# Side-chain changes in a minibinder against a DUF2283 domain-containing protein

The surface that the binder covers is built mainly from β-strands and the loops that flank them. It mixes aliphatic and aromatic side chains with many acidic ones. The target is a DUF2283 domain-containing protein from Actinomycetes, of which the sequence shown may be a single domain, and the binder is a helical miniprotein of 74 residues.

Target sequence: MFIEARIPLVCSYDSDADAAYIYLDHPIPAGAAEQLVPFEPEDGMFNLDLNADGHVLGVEIIGARKYLPPALLQAILAQSQDTNE

Starting binder: VKKIFFKVMNYFEWYIYLFLRRFRRFKEGEEDPEDPEEVLEEVFKKVKFKLKVLGIDVDFYKEELKEAFKKLLQ

Predicted complex (target, then binder):
């Protein structure tokens, strides 16, 4: 069985770090991230954070300006301006 | 026992190690020598971001992690 759903997720972006985070669990409790599984592309680093039960808490993208699809990055930036009130 | 504190410190020491390993890999392809102060600053941009993401007090852990970073460079 194949299923497609629309599920809103929280994303964070920091231009100074050039890093983005896509939360699969939000908020993440302090100390919940116990494992980090890295993948190192040429100009960045993609990290999965896992909890003690082996669930993926989120995906970190280092090198966000290069590796995020531009439409996603623009959507994050546009929505942060809208929530500034 | 400060179990949460040691978990956080252990996670971030590994996180910092990954970035240090990455900077060594670039050394073969780049002519620019690594300035330890610049490496510290660039790594800690990512560390501060990750602390915020993981709901962890940036100000409390930042200085402890800077000391751990300096020991890793020795």
């Amino acid at each position: 069985m194949f299923i497609e759903a629309r599920i809103p997720l929280v994303c964070s972006y920091d231009s100074d770090a050039d890093a983005a985070y896509i939360y699969l669990d939000h908020p993440i409790p302090a100390g919940a991230a116990e494992q980090l599984v890295p993948f190192e592309p040429e100009d960045g680093m993609f990290n999965l954070d896992l909890n003690a039960d082996g669930h993926v808490l989120g995906v970190e993208i280092i090198g966000a300006r290069k590796y995020l699809p531009p439409a996603l990055l623009q959507a994050i930036l546009a929505q942060s301006q809208d929530t500034n009130e | 026992v400060k179990k949460i504190f040691f978990k956080v410190m252990n996670y971030f020491e590994w996180y910092i190690y990954l970035f240090l390993r990455r900077f060594r890999r670039f050394k073969e392809g780049e002519e620019d020598p690594e300035d330890p102060e610049e490496v510290l600053e660039e790594v800690f941009k990512k560390v501060k971001f990750k602390l915020k993401v993981l709901g962890i007090d940036v100000d409390f852990y930042k200085e402890e992690l800077k000391e751990a970073f300096k020991k890793l460079l020795q």

All structures and outcomes here come from a computational model, and are plausible predictions that no experiment has checked. Each step alters the best design so far, called the parent, and is compared with it. Changes are always made in the binder.

## Step 1: Lys7→Gln, Phe19→Ile, Phe49→His, Val53→Phe

These changes leave the design a far weaker binder in the model. In helix 3, Phe49 lies across the target's Ser12, Tyr13, Asp14, Ala19, Ala20 and Tyr21. The more polar histidine covers less of this patch and hydrogen-bonds to the target's Glu60, while the bulky Phe53 spreads onto part of the vacated surface.

In helix 1, Gln7 reduces a salt bridge with the target's Glu34 to a hydrogen bond, and Ile19 only grazes the target's Met45 and Ile62. The losses probably add up, but cannot be separated. The starting design remains the parent.

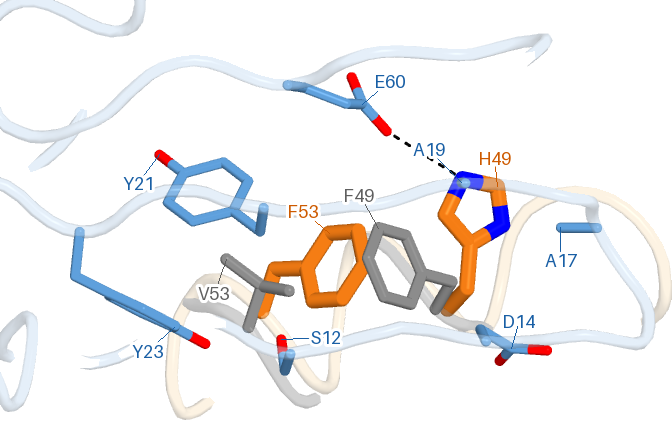
Phe49→His and Val53→Phe near the target's Ser12, Asp14, Ala19, Tyr21, Tyr23 and Glu60, with old side chains in gray, new ones in orange and target residues in blue. Dashes in these pictures mark polar contacts in a single prediction; the text goes by what most predictions agree on, which may be fewer bonds.

## Step 2: Val53→Thr, Ile56→Val

This variant's predicted affinity for the target decreases. Thr53 still rests against the target's Tyr21 and Tyr23, but brings a hydroxyl to rings where valine offers a methyl group. In the loop after helix 3, the shorter Val56 loses steady contact with the target's Ala30. Either loss of nonpolar surface could be responsible, and the pair is discarded.

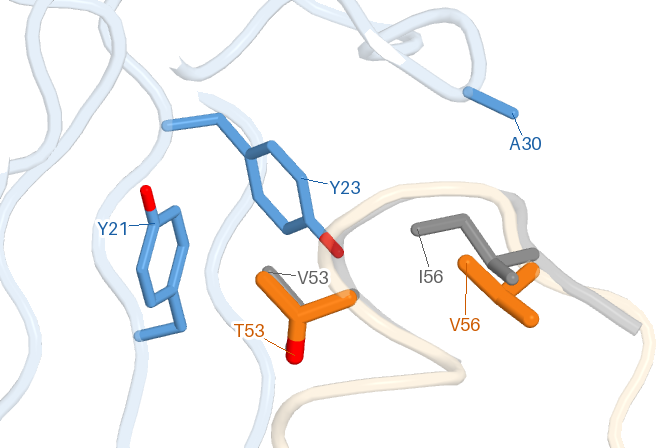
Val53→Thr and Ile56→Val beside the target's Tyr21, Tyr23 and Ala30.

## Step 3: Ile4→Val, Val53→Ser

Set against the parent, this pair is predicted to underperform. Position 4, in helix 1, only brushes the target's Ala30 and Gly31 with either side chain. Ser53 keeps its contact with the target's Tyr21 and makes a backbone hydrogen bond to Tyr23, but no longer packs against that residue. Together with the threonine variant, this suggests that the tyrosines prefer a nonpolar neighbour. The parent is retained.

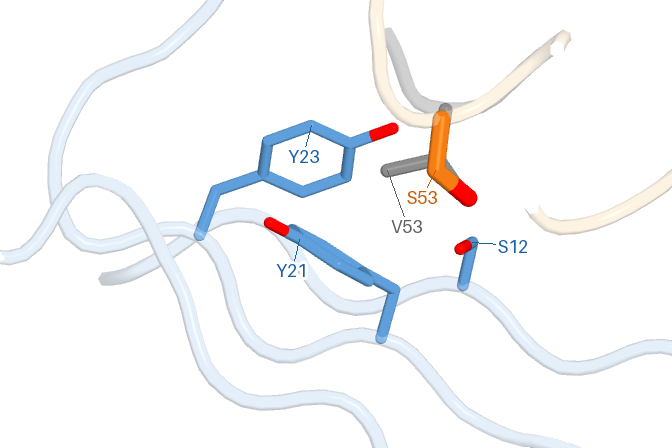
Val53→Ser with the target's Ser12, Tyr21 and Tyr23.

## Step 4: Tyr11→Pro, Arg22→Glu, Glu31→Lys, Asp32→Pro

Following these changes, the binder is expected to bind more weakly. Tyr11, in helix 1, packs against the target's Ala33 and Leu36 and hydrogen-bonds to its Asp49. Arg22, later in that helix, bonds to the target's backbone at Pro41, Glu42 and Gly44. Neither replacement holds a steady contact, and the binder shifts on the target.

Proline lacks the amide hydrogen that a helix needs, and glutamate is poorly matched to an acidic loop. The binder's positions 31 and 32 have no lasting target contact before or after. None of the changes is kept.

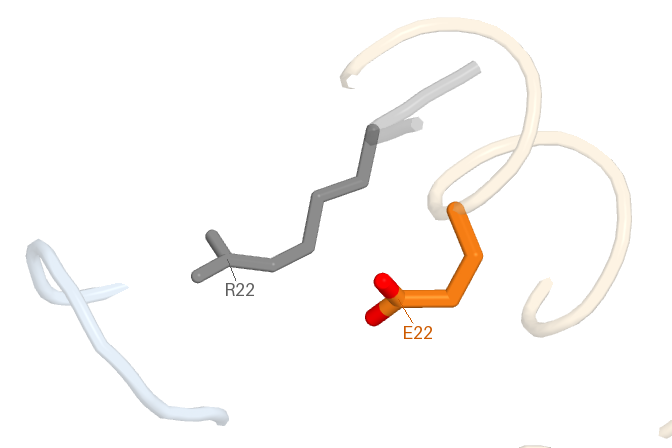
Arg22→Glu, with the old binder laid onto the new pose and no target residue close enough to draw.

## Step 5: Tyr11→Arg, Phe19→Gln, Arg22→Asn, Lys50→Arg

These changes leave a design predicted to be a weaker binder. Arg11 hydrogen-bonds to the target's backbone at Ala33 and Glu34, but gives up the tyrosine's contacts with Leu36 and Asp49. Gln19 retains the target's Met45 and loses Ile62, and the short Asn22 hardly reaches the loop that arginine holds.

In helix 3, Arg50 preserves the salt bridges to the target's Asp49 and Glu60, so the cost more likely lies in helix 1. The set is dropped.

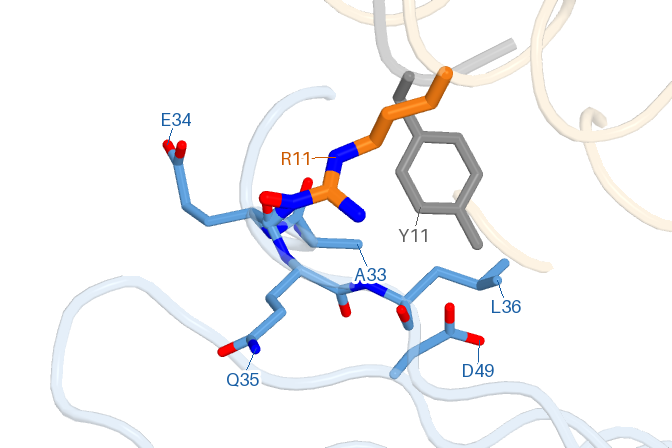
Tyr11→Arg among the target's Ala33, Glu34, Gln35, Leu36 and Asp49.

## Step 6: Lys46→Glu, Leu54→Tyr, Gly55→Ile, Ile56→Pro

The variant's predicted affinity falls sharply. The model cannot place this binder with confidence, so its new contacts cannot be read. In the parent, Lys46 lies against the target's Ile62, Leu54 against Ile28 and Ala33, and Ile56 against Ala30.

Glycine just after a helix often adopts a backbone shape that isoleucine resists, and a neighbouring proline would constrain the turn further. A distorted loop is therefore one possible cause, as is added negative charge near an acidic surface. The parent stands.

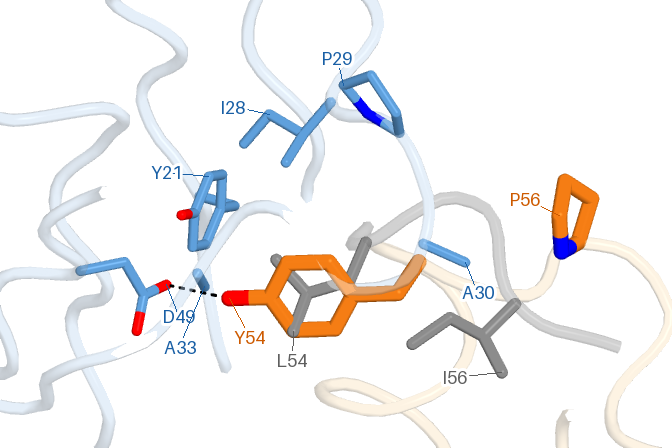
Leu54→Tyr and Ile56→Pro with the target's Tyr21, Ile28, Pro29, Ala30, Ala33 and Asp49.

## Step 7: Lys7→Gly, Leu18→Lys, Arg22→Glu, Leu54→Val

Compared with the parent, this set underperforms in the model. Gly7 has no side chain to pair with the target's Glu34, and Glu22 again loses hold of the acidic loop. In helix 1, Lys18 gains a salt bridge to the target's Glu40 but surrenders leucine's packing on Pro38. Val54 reaches the target's Ala33 but not Ile28. The new salt bridge apparently cannot offset the losses, and the set is not adopted.

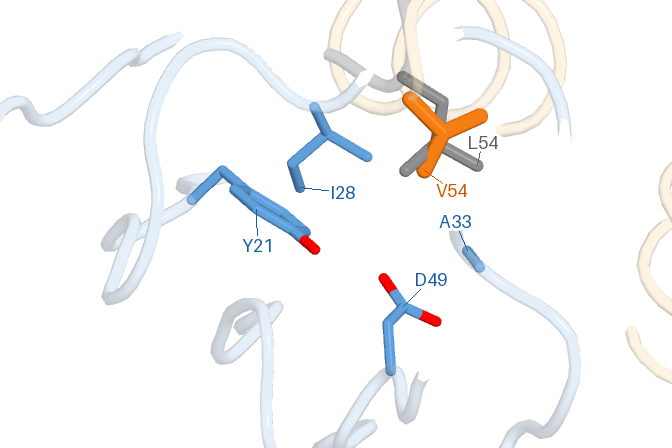
Leu54→Val near the target's Tyr21, Ile28, Ala33 and Asp49.

## Step 8: Gly29→Arg, Glu30→Val

Following these changes, the binder is predicted to bind more strongly. Both positions lie in helix 2, and neither has a steady target contact before or after, so contacts do not explain the gain. The pair makes the binder more positive, which may suit the acidic target, and replacing glycine may steady the helix. This variant becomes the parent.

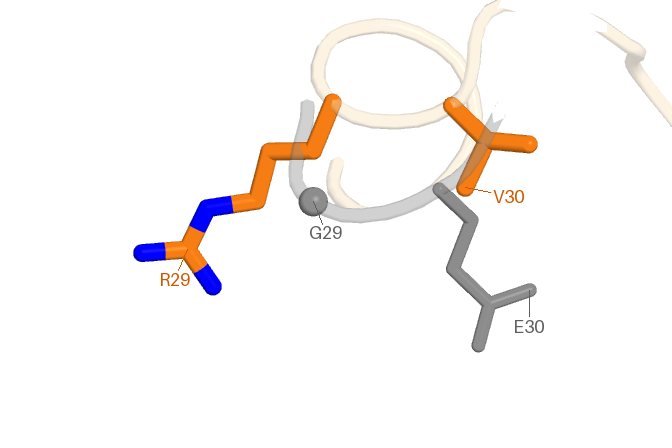
Gly29→Arg and Glu30→Val, with no target residue near enough to draw.

## Step 9: Phe19→Leu, Arg25→Lys, Lys46→Leu, Phe69→Leu

These changes leave the design a stronger binder in the model. Leu46, in helix 3, keeps the contact with the target's Ile62 and adds Ala17, both nonpolar partners. Leu19 only skims the target's Met45 and Ile62, but the binder's unchanged Phe23 now settles onto them and onto Gly44.

Arg21 loses its salt bridge to the target's Glu40, and Arg22 its bonds to the backbone of Pro41 and Glu42. Positions 25 and 69 make no steady contact in either design. Better nonpolar packing around the target's Ile62 may outweigh the polar losses, although no change is tested alone. All four are carried into the new parent.

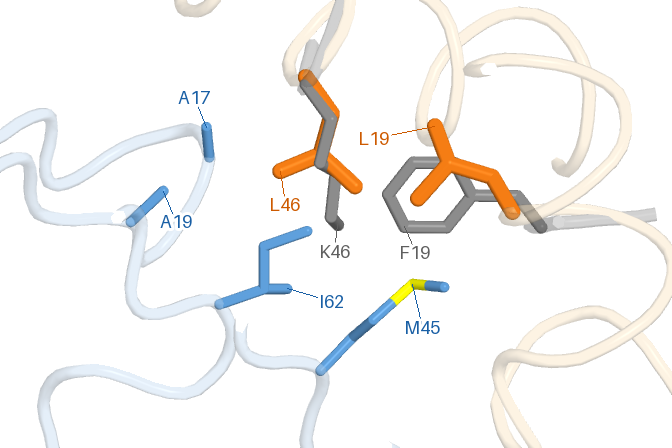
Lys46→Leu and Phe19→Leu around the target's Ala17, Ala19, Met45 and Ile62.

## Step 10: Tyr11→Pro, Leu54→Val

This variant's computed affinity decreases greatly. Pro11 touches the target's Glu34 in place of Ala33, Leu36 and Asp49, and Lys7 loses its salt bridge to that glutamate. Val54 makes only glancing contact with the target's Ile28 and Ala33. Since Tyr11 and Leu54 both meet Ala33 in the parent, the changes probably loosen the same region from two sides. Neither is kept.

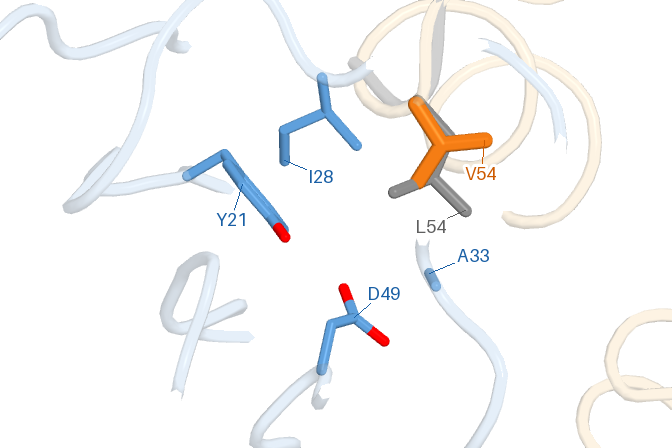
Leu54→Val beside the target's Tyr21, Ile28, Ala33 and Asp49.

## Step 11: Lys7→Arg, Phe49→Leu

Against the parent, this pair is predicted to be about a match. Arg7 maintains the salt bridge with the target's Glu34, though not the hydrogen bond to the Gly31 backbone that Lys7 makes in this parent. Of the broad target patch under phenylalanine, Leu49 retains only Asp14.

Tyr11 gains contacts with the target's Glu34 and Gln35, which may compensate. In this combination, at least, position 49 does not need a ring. With no gain, the parent is unchanged.

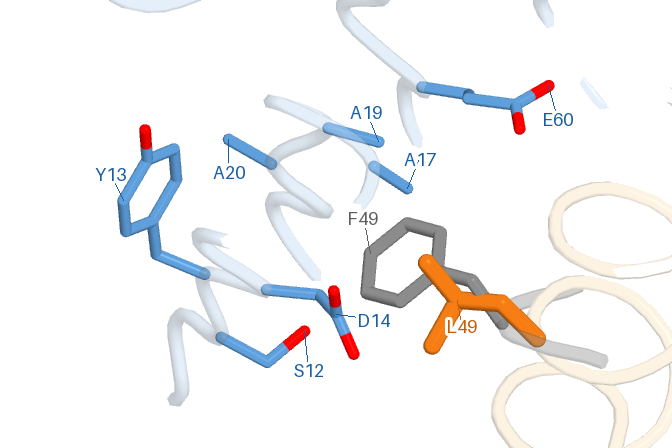
Phe49→Leu over the target's Ser12, Tyr13, Asp14, Ala19 and Ala20.

## Step 12: Tyr11→Glu, Leu46→Glu

Following these changes, the binder is expected to bind much more weakly. Glu11 has no stable contact where tyrosine meets the target's Ala33, Leu36 and Asp49. Glu46 still lies against the target's Ala17 and Ile62, but brings its negative charge close to Glu60. The salt bridges from Lys7 and Arg22 also disappear. Lost packing and charge repulsion are both likely contributors, and the pair is set aside.

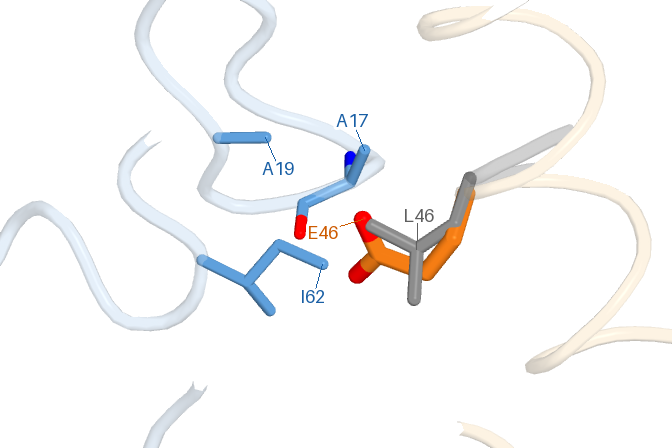
Leu46→Glu near the target's Ala17, Ala19 and Ile62.

## Step 13: Tyr11→Pro, Arg22→Glu, Arg24→Ser, Leu54→Val

These changes leave a weaker predicted binder. In this parent, Arg22 and Arg24 form salt bridges with the target's Glu40 and Glu42, respectively. Glu22 packs on the target's Pro38 and Met45 but sets like charges together at Glu40, and Ser24, in helix 2, loses contact.

Pro11 again gives up the tyrosine's partners, and Val54 keeps only the target's Ala33. The contacts do not clearly explain why the predicted loss is milder than in step 10, whose changes are both included here. The parent is retained.

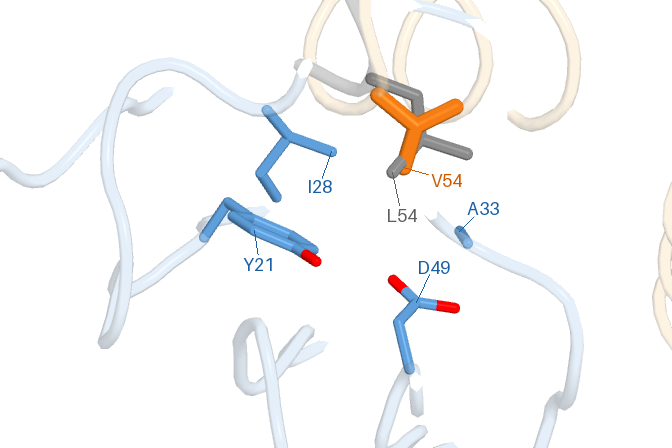
Leu54→Val with the target's Tyr21, Ile28, Ala33 and Asp49.

## Step 14: Lys45→Ala, Leu46→Pro

The modelled affinity of this variant drops steeply. Both new residues touch the target's Ala17, but Ala45 loses Asp16 and Pro46 loses Ile62. Farther away, Arg22 releases the target's Glu40. A proline here probably disturbs helix 3, which also presents Phe49, Lys50 and Val53, although the loss of lysine may contribute. The pair is discarded.

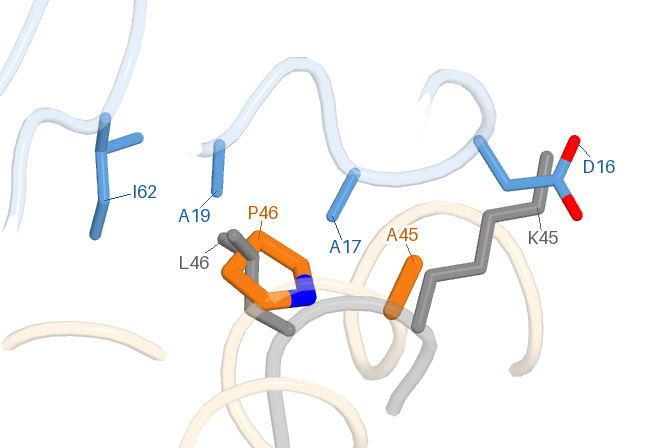
Leu46→Pro and Lys45→Ala beside the target's Asp16, Ala17, Ala19 and Ile62.

## Step 15: Leu46→Val, Phe49→Met

Relative to the parent, this pair is expected to underperform. The shorter Val46 retains the target's Ile62 but not Ala17. Met49 covers the target's Asp14, Ala19 and Ala20, leaving Ser12, Tyr13 and Tyr21, and the binder's Phe23 lifts off Gly44 and Met45.

Since Leu49 is tolerated in step 11 with less coverage, suspicion falls on valine, which is also a poorer helix former than leucine. That reading is untested, and neither change is kept.

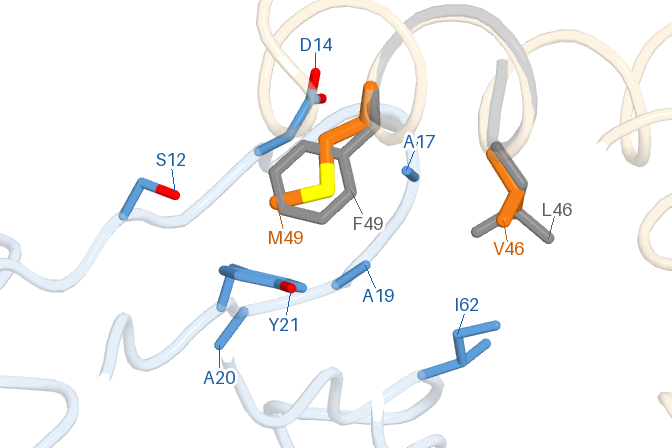
Phe49→Met and Leu46→Val with the target's Ser12, Asp14, Ala17, Ala19, Tyr21 and Ile62.

## Step 16: Phe49→Asn, Ile56→Ser

Following these changes, the binder is predicted to bind more weakly. Asn49 touches only the target's Asp14, and Ser56 loses Ala30. The binder's Phe23 also leaves the target's Gly44, Met45 and Ile62. Leucine at position 49 has the same lone partner without a net penalty, so the cost may come from asparagine's polarity or from the other lost contacts. The parent stands.

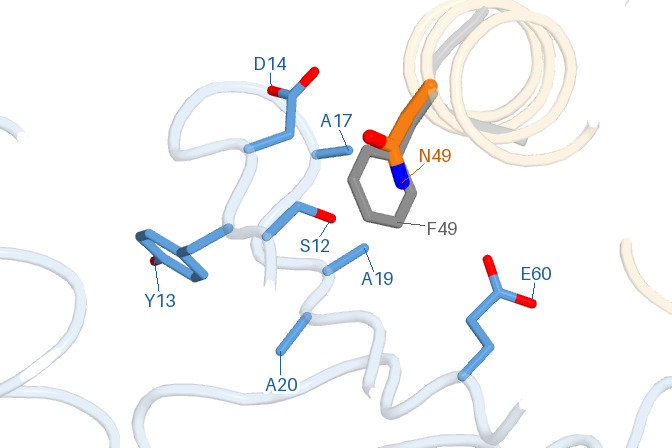
Phe49→Asn over the target's Ser12, Tyr13, Asp14, Ala19 and Ala20.

## The design carrying Phe19→Leu, Arg25→Lys, Gly29→Arg, Glu30→Val, Lys46→Leu and Phe69→Leu

The best design overall combines the changes of steps 8 and 9. It is predicted to bind far better than the starting design, and its interface is modelled with confidence.

Final binder: VKKIFFKVMNYFEWYIYLLLRRFRKFKERVEDPEDPEEVLEEVFKLVKFKLKVLGIDVDFYKEELKEALKKLLQ

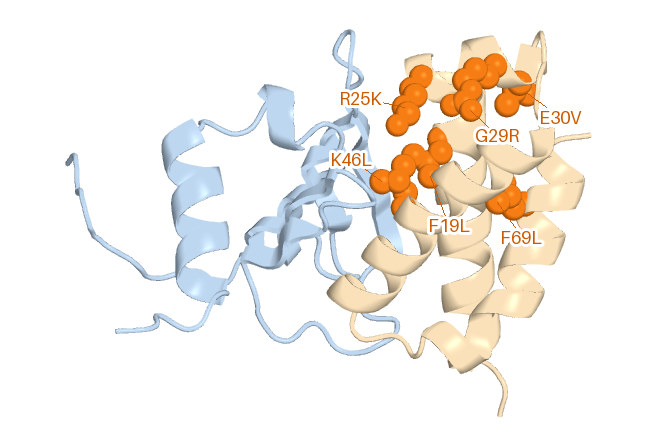
The whole final complex, with the target in pale blue, the binder in pale orange and side chains that differ from the start as orange spheres.

## What the target asks of a binder

The predictions favor nonpolar packing from helices 1 and 3, supported by positive charges. Because changes are always tested in groups, each positional preference is an inference.

In helix 1, the favored design places Tyr11 on the target's Ala33 and Leu36 with a hydrogen bond to Asp49, and every variant replacing it fares worse. Tyr15 similarly combines packing on the target's Leu36 with a bond to Glu60, though it is never varied. Leu18 covers the target's Pro38 and Met45, and Phe23, in the following loop, covers Met45 and Ile62.

In helix 3, the model favors leucine at position 46, against the target's Ala17 and Ile62, and a large hydrophobic residue at 49, either phenylalanine or apparently leucine. It prefers Val53 against the target's Tyr21 and Tyr23. Leu54 and the loop's Ile56 supply the reach needed for the target's Ile28, Ala33 and Ala30.

Basic side chains are favored at binder positions 7, 22, 24 and 50, opposite the target's Glu34, Glu40, Glu42 and the Asp49–Glu60 pair, respectively. The predictions argue against glutamate at positions 11, 22 and 46, proline within the contacting helices, and shorter or more polar residues at 53, 54 and 56. They also favor attention to positions outside the interface, as the gain from Arg29 and Val30 shows.